# Mutating a nanobody against a DUF7688 protein

The target is a DUF7688 domain-containing protein from Bacteroidales: MKTEIRQNGKVILSSTDDISIPMIFKNLCGKNFSGDEYRNYLRTVCRDIGVTTGAIEYYAYNVLIEKATIPEF

The starting binder is a 120-residue nanobody: EVQLVESGGGLVQPGGSLTLSCAASGFTRPILIMAWYRQAPGKKRELVAGVLIPAPTNYMDSVKGRFTISRDNAKNSVYLQMNSLRAEDTAVYYCAAITGNSYGELEKYWGQGTLVTVSS

Co-folded model of the target and the binder:
Amino acid sequence: MKTEIRQNGKVILSSTDDISIPMIFKNLCGKNFSGDEYRNYLRTVCRDIGVTTGAIEYYAYNVLIEKATIPEF
Amino acid sequence: EVQLVESGGGLVQPGGSLTLSCAASGFTRPILIMAWYRQAPGKKRELVAGVLIPAPTNYMDSVKGRFTISRDNAKNSVYLQMNSLRAEDTAVYYCAAITGNSYGELEKYWGQGTLVTVSS
């Protein structure tokens, strides 16, 4: 199974397993954080993988599954 | 150099408990996922539990309610608390860490494994 995180039409991360990308996407959406941990996560991870503020998308087998918005960080 | 160092494995009786630990060091890229896998003799390696900060976590069905995964981000460490152990939990347990690479692919790194034996 091929899964991807995309932003602005660009594939940012991809994997052939069906677990890793959905888990990473949940973190990018802020669903797994409390307090100010989320902004620290975004600064560390988004700068490394090339994600910026704005819409971000999770795809499976070239089908859009979920969208979210990355806040300013 | 990248290292994942597991500890805490051993021999335990059914119904017993163990805590596995894994410490990550030498990573130059952020670790996106830390996870525990296990491999029993004659079986393929399988995901037991995975964690992102702070999780809801992904557990295999047979360990739900008995195993708890947690992570200490300051120490780049992950733990697996294993309770109510059964003979079927006997396996080598591997710590894994997943990063991105410069091509946008995920890379998986493995520890050397720690043996858990559940036997009467």
């Amino acid at each position: 199974m091929k899964t991807e995180i995309r932003q602005n039409g660009k594939v940012i991360l991809s994997s052939t397993d069906d677990i890793s990308i959905p888990m990473i996407f949940k973190n990018l959406c802020g669903k797994n954080f409390s307090g100010d941990e989320y902004r620290n996560y975004l600064r560390t991870v988004c700068r490394d993988i090339g994600v910026t503020t704005g819409a971000i998308e999770y795809y499976a087998y070239n089908v859009l599954i979920e969208k979210a918005t990355i806040p300013e960080f | 150099e990248v290292q994942l160092v597991e500890s805490g494995g051993g021999l335990v009786q059914p119904g017993g408990s163990l805590t596995l630990s894994c410490a990550a060091s030498g990573f130059t890229r952020p670790i996106l996922i830390m996870a525990w896998y296990r491999q029993a003799p004659g079986k393929k390696r399988e995901l037991v539990a995975g964690v992102l900060i702070p999780a809801p976590t992904n557990y295999m069905d047979s360990v739900k309610g008995r195993f708890t995964i947690s992570r200490d981000n300051a120490k780049n460490s992950v733990y697996l608390q294993m309770n109510s152990l059964r003979a079927e939990d006997t396996a080598v347990y591997y710590c894994a860490a997943i990063t991105g690479n410069s091509y946008g692919e995920l890379e998986k790194y493995w520890g050397q494994g720690t043996l858990v034996t559940v036997s009467s």

The site combines a strand edge around the target's Ser14 with a helical surface, where hydrophobic Met23, Ile24 and Val45 lie alongside polar Asn27 and Asp48. The nanobody's CDR1 and CDR2 loops face the helices, while CDR3 meets the strand. Residues are numbered sequentially along each chain. All structures and binding effects here are computed predictions, not measurements.

1. What does G104L do in CDR3? The predicted effect is negative. The binder's Gly104 makes a backbone hydrogen bond with target Ser14, and with leucine there the nanobody cannot be placed reliably. Leucine keeps the backbone groups that the bond needs, so the cause is unclear. The start remains the running best.

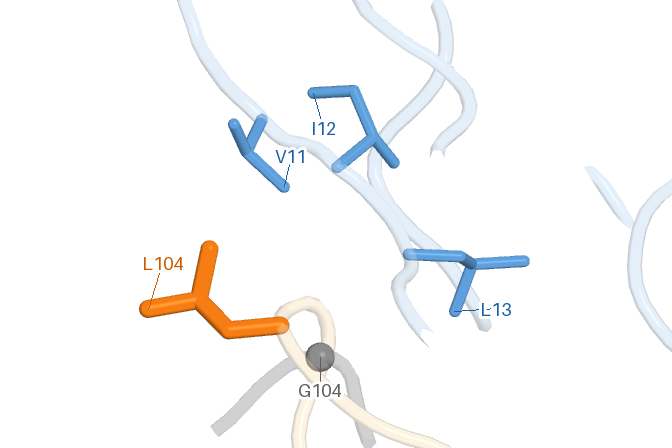
G104L near target Val11, Ile12 and Leu13, with the old side chain in gray, the new one in orange and target residues in blue. These views use one predicted model apiece and draw its polar contacts as dashes; the text counts only contacts that most of the models share.

2. How does L32I in CDR1 fare with P54L in CDR2? Their predicted effect is positive, and this design becomes the running best. Position 32 keeps target Ile24 but leaves Val45, while position 54 keeps target Phe33 but leaves Asn32. The nanobody also shifts: its Arg29 loses a salt bridge to target Asp48, its Lys108 gains one to Asp17, and its Ile53 and Asn58 settle against Thr44 and Met23, respectively. The benefit may come from this repositioning.

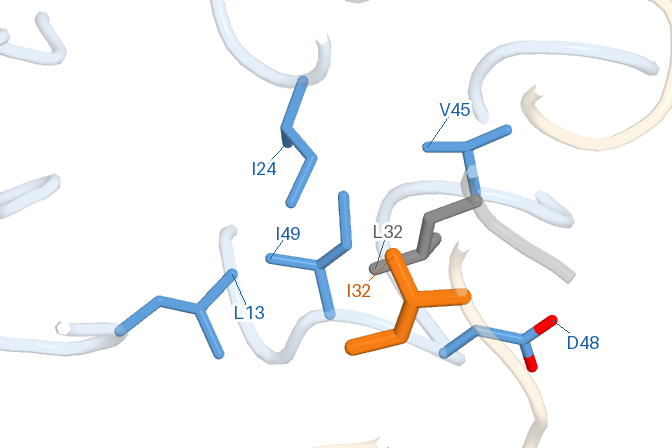
L32I among target Ile24, Val45 and Ile49.

3. What happens with G50P and L52V in CDR2? The predicted effect is strongly negative, with no dependable binding arrangement. In the running best, binder Gly50 grazes target Met23, and binder Leu52 rests on Ile24, Asn27 and Val45. Proline may distort the backbone, or valine may be too short to reach that surface.

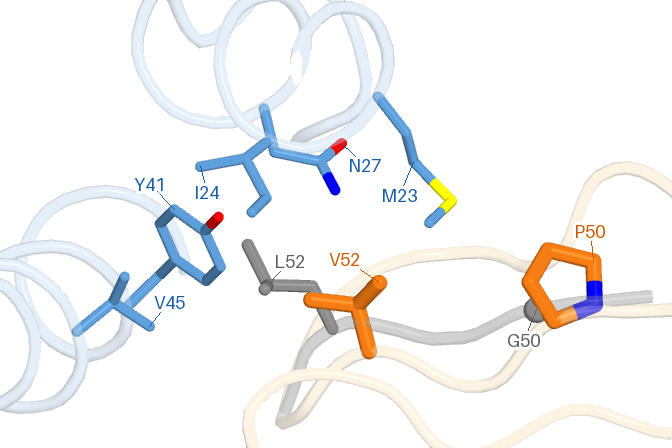
G50P and L52V beside target Met23, Ile24, Asn27 and Val45.

4. What about P30R in CDR1 with L106E in CDR3? This pair has a large negative predicted effect. Binder Pro30 lies against target Asp48, and binder Leu106 against Ser15 and Ile21, with a backbone bond to Ser14. After mutation, the docking is uncertain. A charge beside hydrophobic Ile21 is plausibly costly, though losing proline's rigidity could also matter.

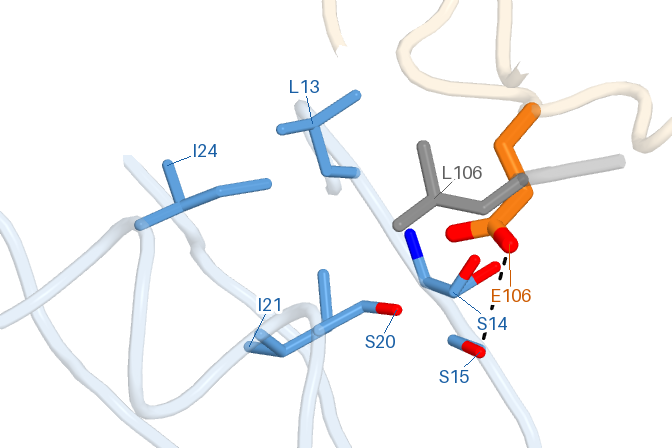
L106E near target Ser14, Ser15 and Ile21.

5. How does G104L behave alongside E105A? The prediction is strongly negative. Binder Gly104 bonds to the backbone of target Ser14, which binder Glu105 only brushes, and the double mutant finds no convincing placement. G104L is unfavorable alone in the starting design, so it probably contributes here.

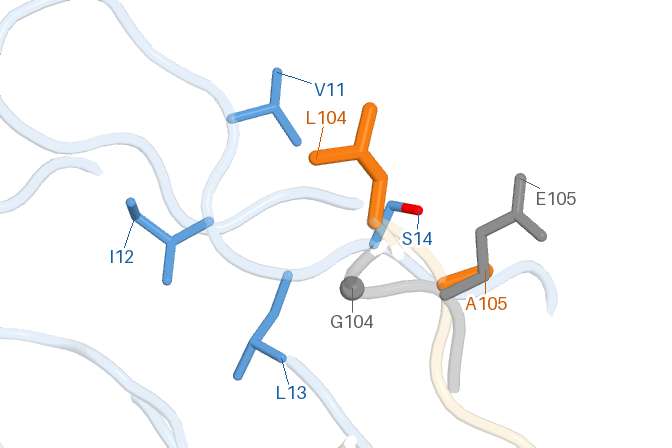
G104L and E105A along target residues Val11 to Ser14.

6. What follows from I53G in CDR2? The predicted effect is positive, making this the running best. Binder Ile53 presses against target Thr44 and Val45, whereas glycine hardly reaches Val45. Elsewhere, binder Asn58 gains a hydrogen bond to target Asn27 and binder Leu106 picks up Leu13, although binder Ile33 leaves Ser20. Removing a branched side chain may free the loop and let its neighbors settle.

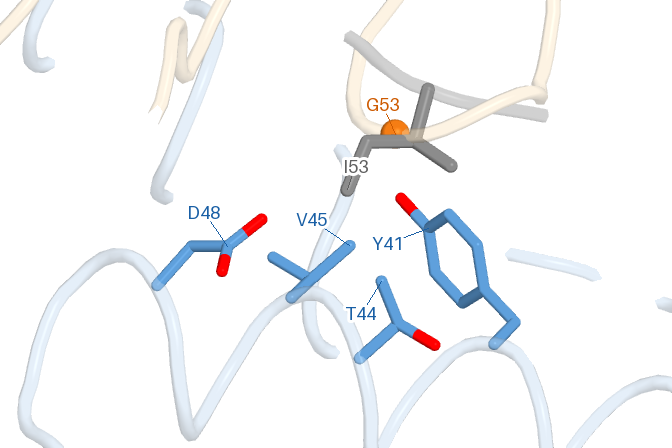
I53G opposite target Thr44 and Val45.

7. Where do N58G in CDR2 and G104R lead? The predicted effect is roughly neutral, and neither is carried forward. Glycine gives up binder Asn58's contacts with target Met23 and Asn27, and binder Thr57 also loses its hydrogen bond to Asn27. The new Arg104 keeps the backbone bond to target Ser14 and adds packing against Ile12. Gains and losses may cancel.

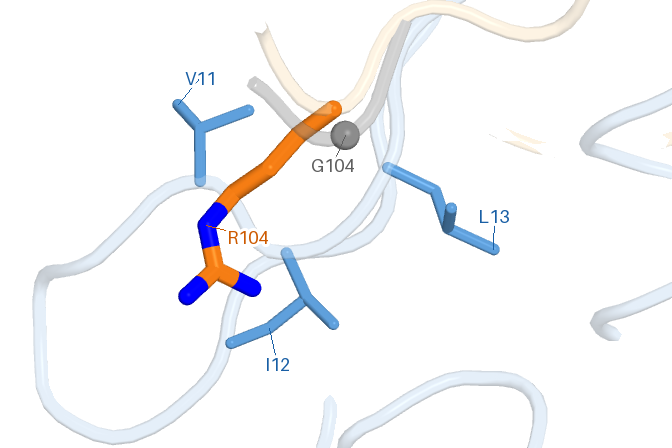
G104R beside target Val11, Ile12 and Leu13.

8. What does G104D do alone? Its predicted effect is strongly negative. Aspartate retains glycine's backbone bond to target Ser14 and adds contact with Ile12, just as arginine does, so the contacts do not explain the result. A negative charge held close to the paired backbones may be hard to accommodate.

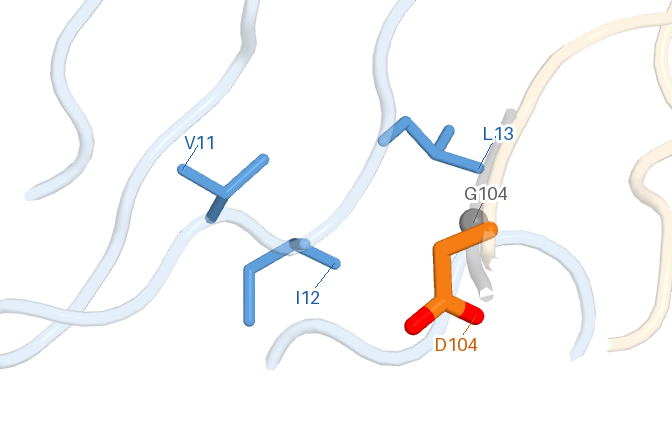
G104D next to target Val11, Ile12 and Leu13.

9. How do P30N and G104M compare with the running best? They come out strongly negative in the prediction. Asparagine loses binder Pro30's contact with target Asp48, while methionine simply preserves the backbone bond to Ser14. Binder Ile98 and Leu106 both gain contact with target Ser20. A looser CDR1 could be responsible, but the two mutations cannot be separated.

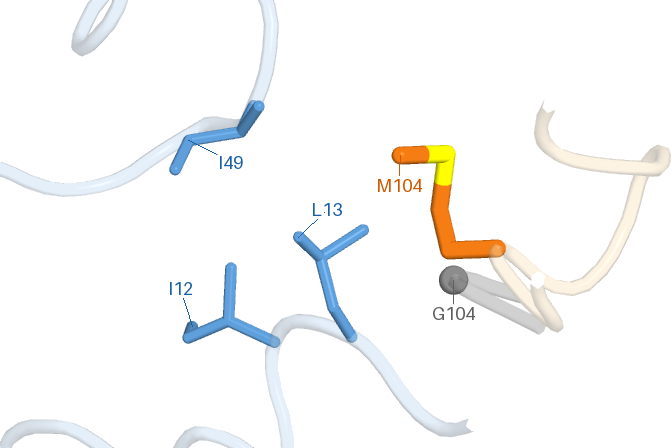
G104M with target Ile12, Leu13 and Ile49.

10. What is the effect of L106Q? It is predicted to be strongly negative, leaving no trustworthy pose. Binder Leu106 sits among target Leu13, Ser15 and Ile21, between strand and helix, while its backbone bonds to Ser14. Glutamine is similar in size but polar, so this single mutation suggests that hydrophobic character matters here.

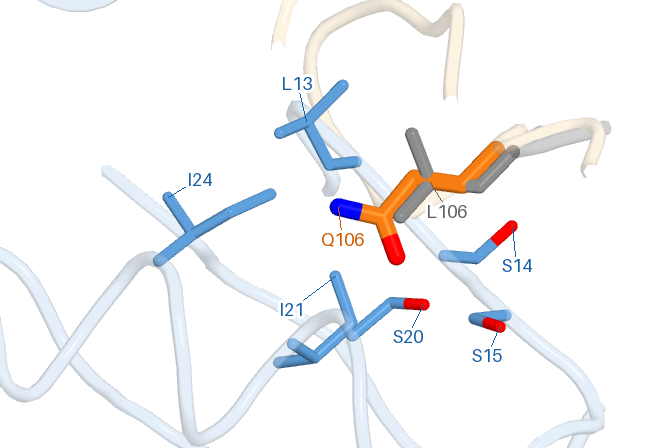
L106Q laid onto the earlier design's pose, near target Leu13, Ser15 and Ile21.

11. And P56Q in CDR2 with L106V? The predicted effect is large and negative. Binder Pro56 skims target Lys31, whereas glutamine lies against Asn27. Valine keeps leucine's strand contacts but trades target Ile21 for Ser20. The pose moves, giving CDR1 new contacts while pulling binder Leu52 off target Ile24 and Val45. Lost hydrophobic packing may outweigh the gains.

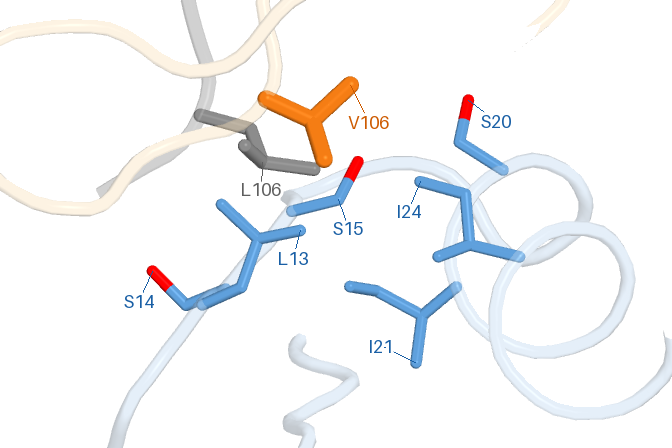
L106V among target Leu13, Ser15, Ser20 and Ile21.

12. What comes of R29L in CDR1 with G104P? Together they have a strongly negative predicted effect. Neither residue at position 29 holds a steady target contact. Proline keeps the backbone bond to target Ser14 and adds Val11 and Leu13, but the nanobody shifts and its Leu106 loses target Ile21. The rigid ring may pull CDR3 out of position.

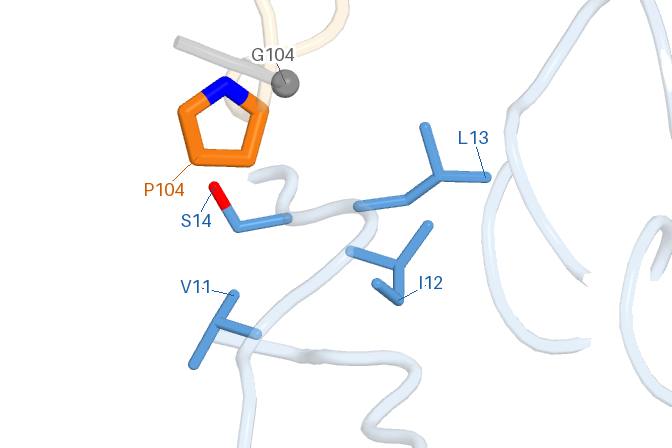
G104P against target Val11, Leu13 and Ser14.

13. How does the design respond to L52F in CDR2 and K108Q in CDR3? The predicted response is strongly negative. Phenylalanine keeps target Asn27 and Val45 and reaches Leu28, Tyr38 and Leu42, but loses Ile24. Glutamine replaces the salt bridge to target Asp17 with a hydrogen bond to Ser20. Either loss could matter more than the ring's wider reach.

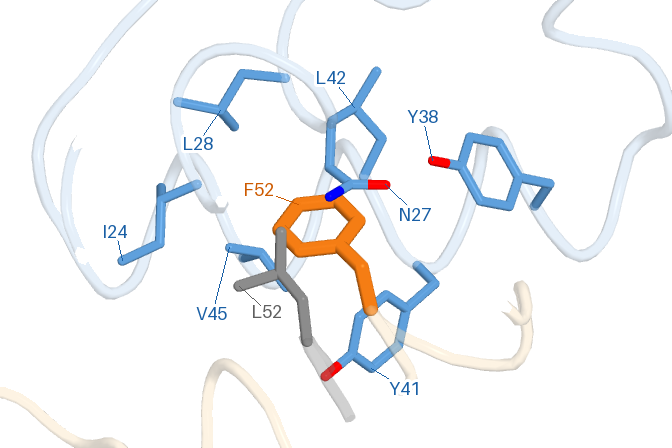
L52F surrounded by target Ile24, Leu28, Tyr38 and Leu42.

14. What if L52R accompanies G104M? The predicted effect is strongly negative, and the complex has no well-defined arrangement. Arginine brings a charge to where binder Leu52 covers target Ile24 and Val45, a likely mismatch. Methionine, replacing the glycine bonded to target Ser14, may share responsibility.

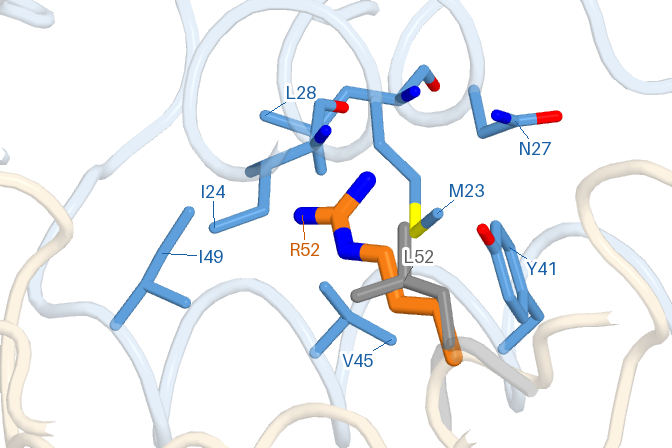
L52R laid onto the earlier design's pose, near target Ile24, Asn27 and Val45.

15. What do I33W in CDR1 and L106Y bring? They bring a large negative predicted effect, with no reliable docking. Binder Ile33 ordinarily meets target Met23 and Ile24, and binder Leu106 fits against Leu13, Ser15 and Ile21. Both replacements are bulky aromatics that may overfill these spaces.

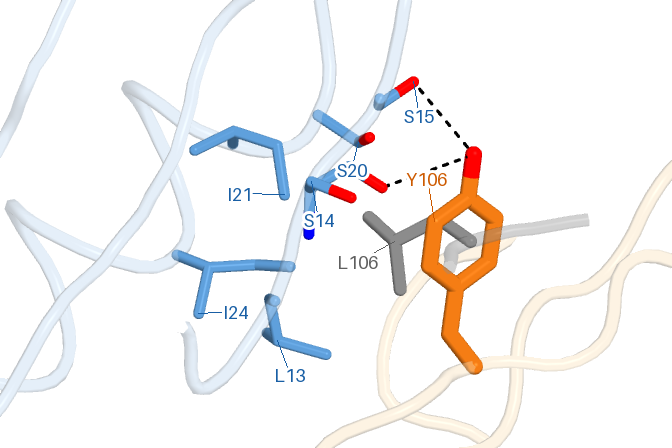
L106Y beside target Leu13, Ser15 and Ile21.

16. How about L106Y with I32F instead? Again the prediction is strongly negative and the placement uncertain. Phenylalanine replaces an isoleucine nestled against target Ile24 and Ile49, and could crowd them. Tyrosine at binder position 106 is common to this design and the previous one, which makes it a suspect, although it is not tested alone.

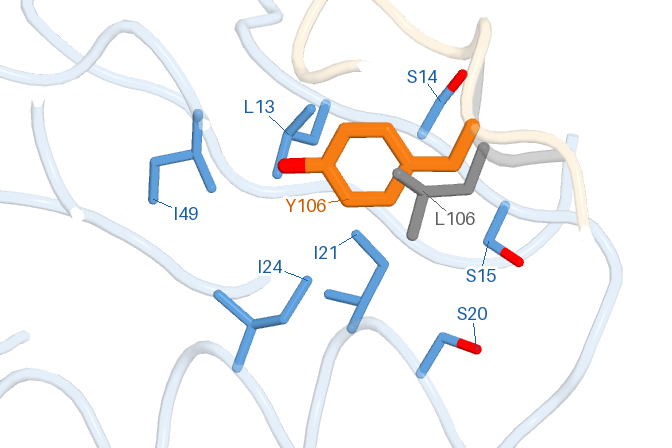
L106Y laid onto the earlier design's pose, with target Leu13, Ile21, Ile24 and Ile49.

17. What happens with P56F in CDR2 and G100K in CDR3? The predicted effect is positive, and both join the running best. Where proline only skims target Lys31, phenylalanine nestles among Asn27, Phe33, Tyr38, Tyr41, Leu42 and Val45, a largely aromatic and hydrophobic patch suited to its ring. Binder Gly100 has no steady contact, but lysine lies along target Leu13 and Ile49 and hydrogen-bonds to the Ile49 backbone. Either mutation or both may supply the benefit, despite losses elsewhere, including binder Leu106's contact with target Leu13.

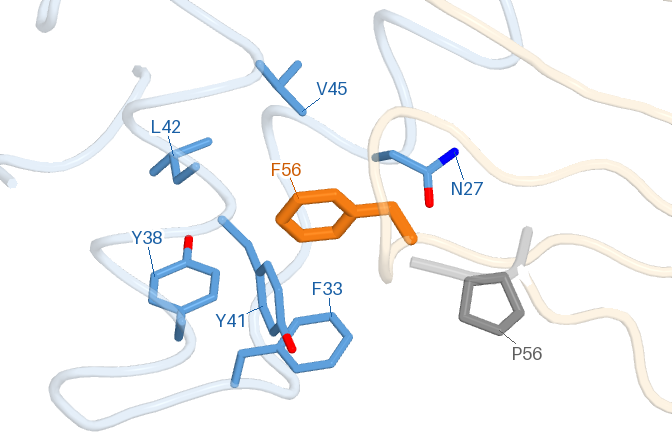
P56F among target Phe33, Tyr38, Tyr41 and Leu42, with the old binder laid onto the new pose.

18. What does E105T do in CDR3? Its predicted effect is about neutral, so the running best keeps glutamate. Threonine turns a glancing contact with target Ser14 into a hydrogen bond. That bond may merely replace one with water, leaving little net gain.

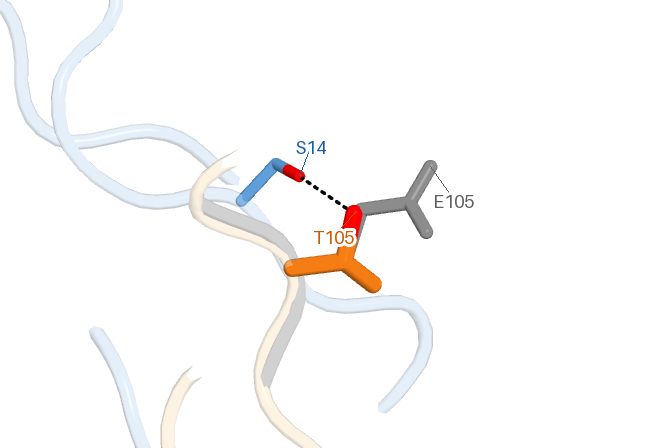
E105T beside target Ser14.

The best overall is design 17, which carries L32I, I53G, P54L, P56F and G100K. Its predicted binding is far better than the start's, and its interface is modelled with confidence.

Its sequence is: EVQLVESGGGLVQPGGSLTLSCAASGFTRPIIIMAWYRQAPGKKRELVAGVLGLAFTNYMDSVKGRFTISRDNAKNSVYLQMNSLRAEDTAVYYCAAITKNSYGELEKYWGQGTLVTVSS

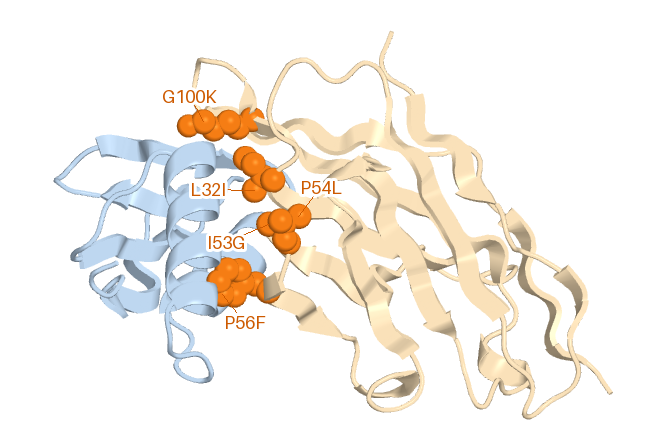
The final complex, with the target in pale blue, the binder in pale orange and side chains that differ from the start as orange spheres.

At this target's strand edge, the predictions favor backbone pairing between Ser14 and the binder's Gly104 and Leu106. Leucine at 106 also reaches target Ile21, and every design with a charged, polar, smaller or aromatic replacement fares much worse, though only glutamine is tested alone. Glycine is the safest choice at 104: arginine is tolerated in one pairing, while designs with leucine, aspartate, methionine or proline all fall behind.

On the helices, the predictions favor medium aliphatic side chains at binder positions 32, 33 and 52, glycine at 53, and phenylalanine at 56 together with lysine at 100. Around these, binder Pro30 rests on target Asp48, binder Asn58 bonds to Asn27, and binder Lys108 pairs with Asp17. The predictions argue against charge or extra bulk at 52 and 106, and against gaining new contacts at the expense of those leucines' packing on target Ile24 and Ile21.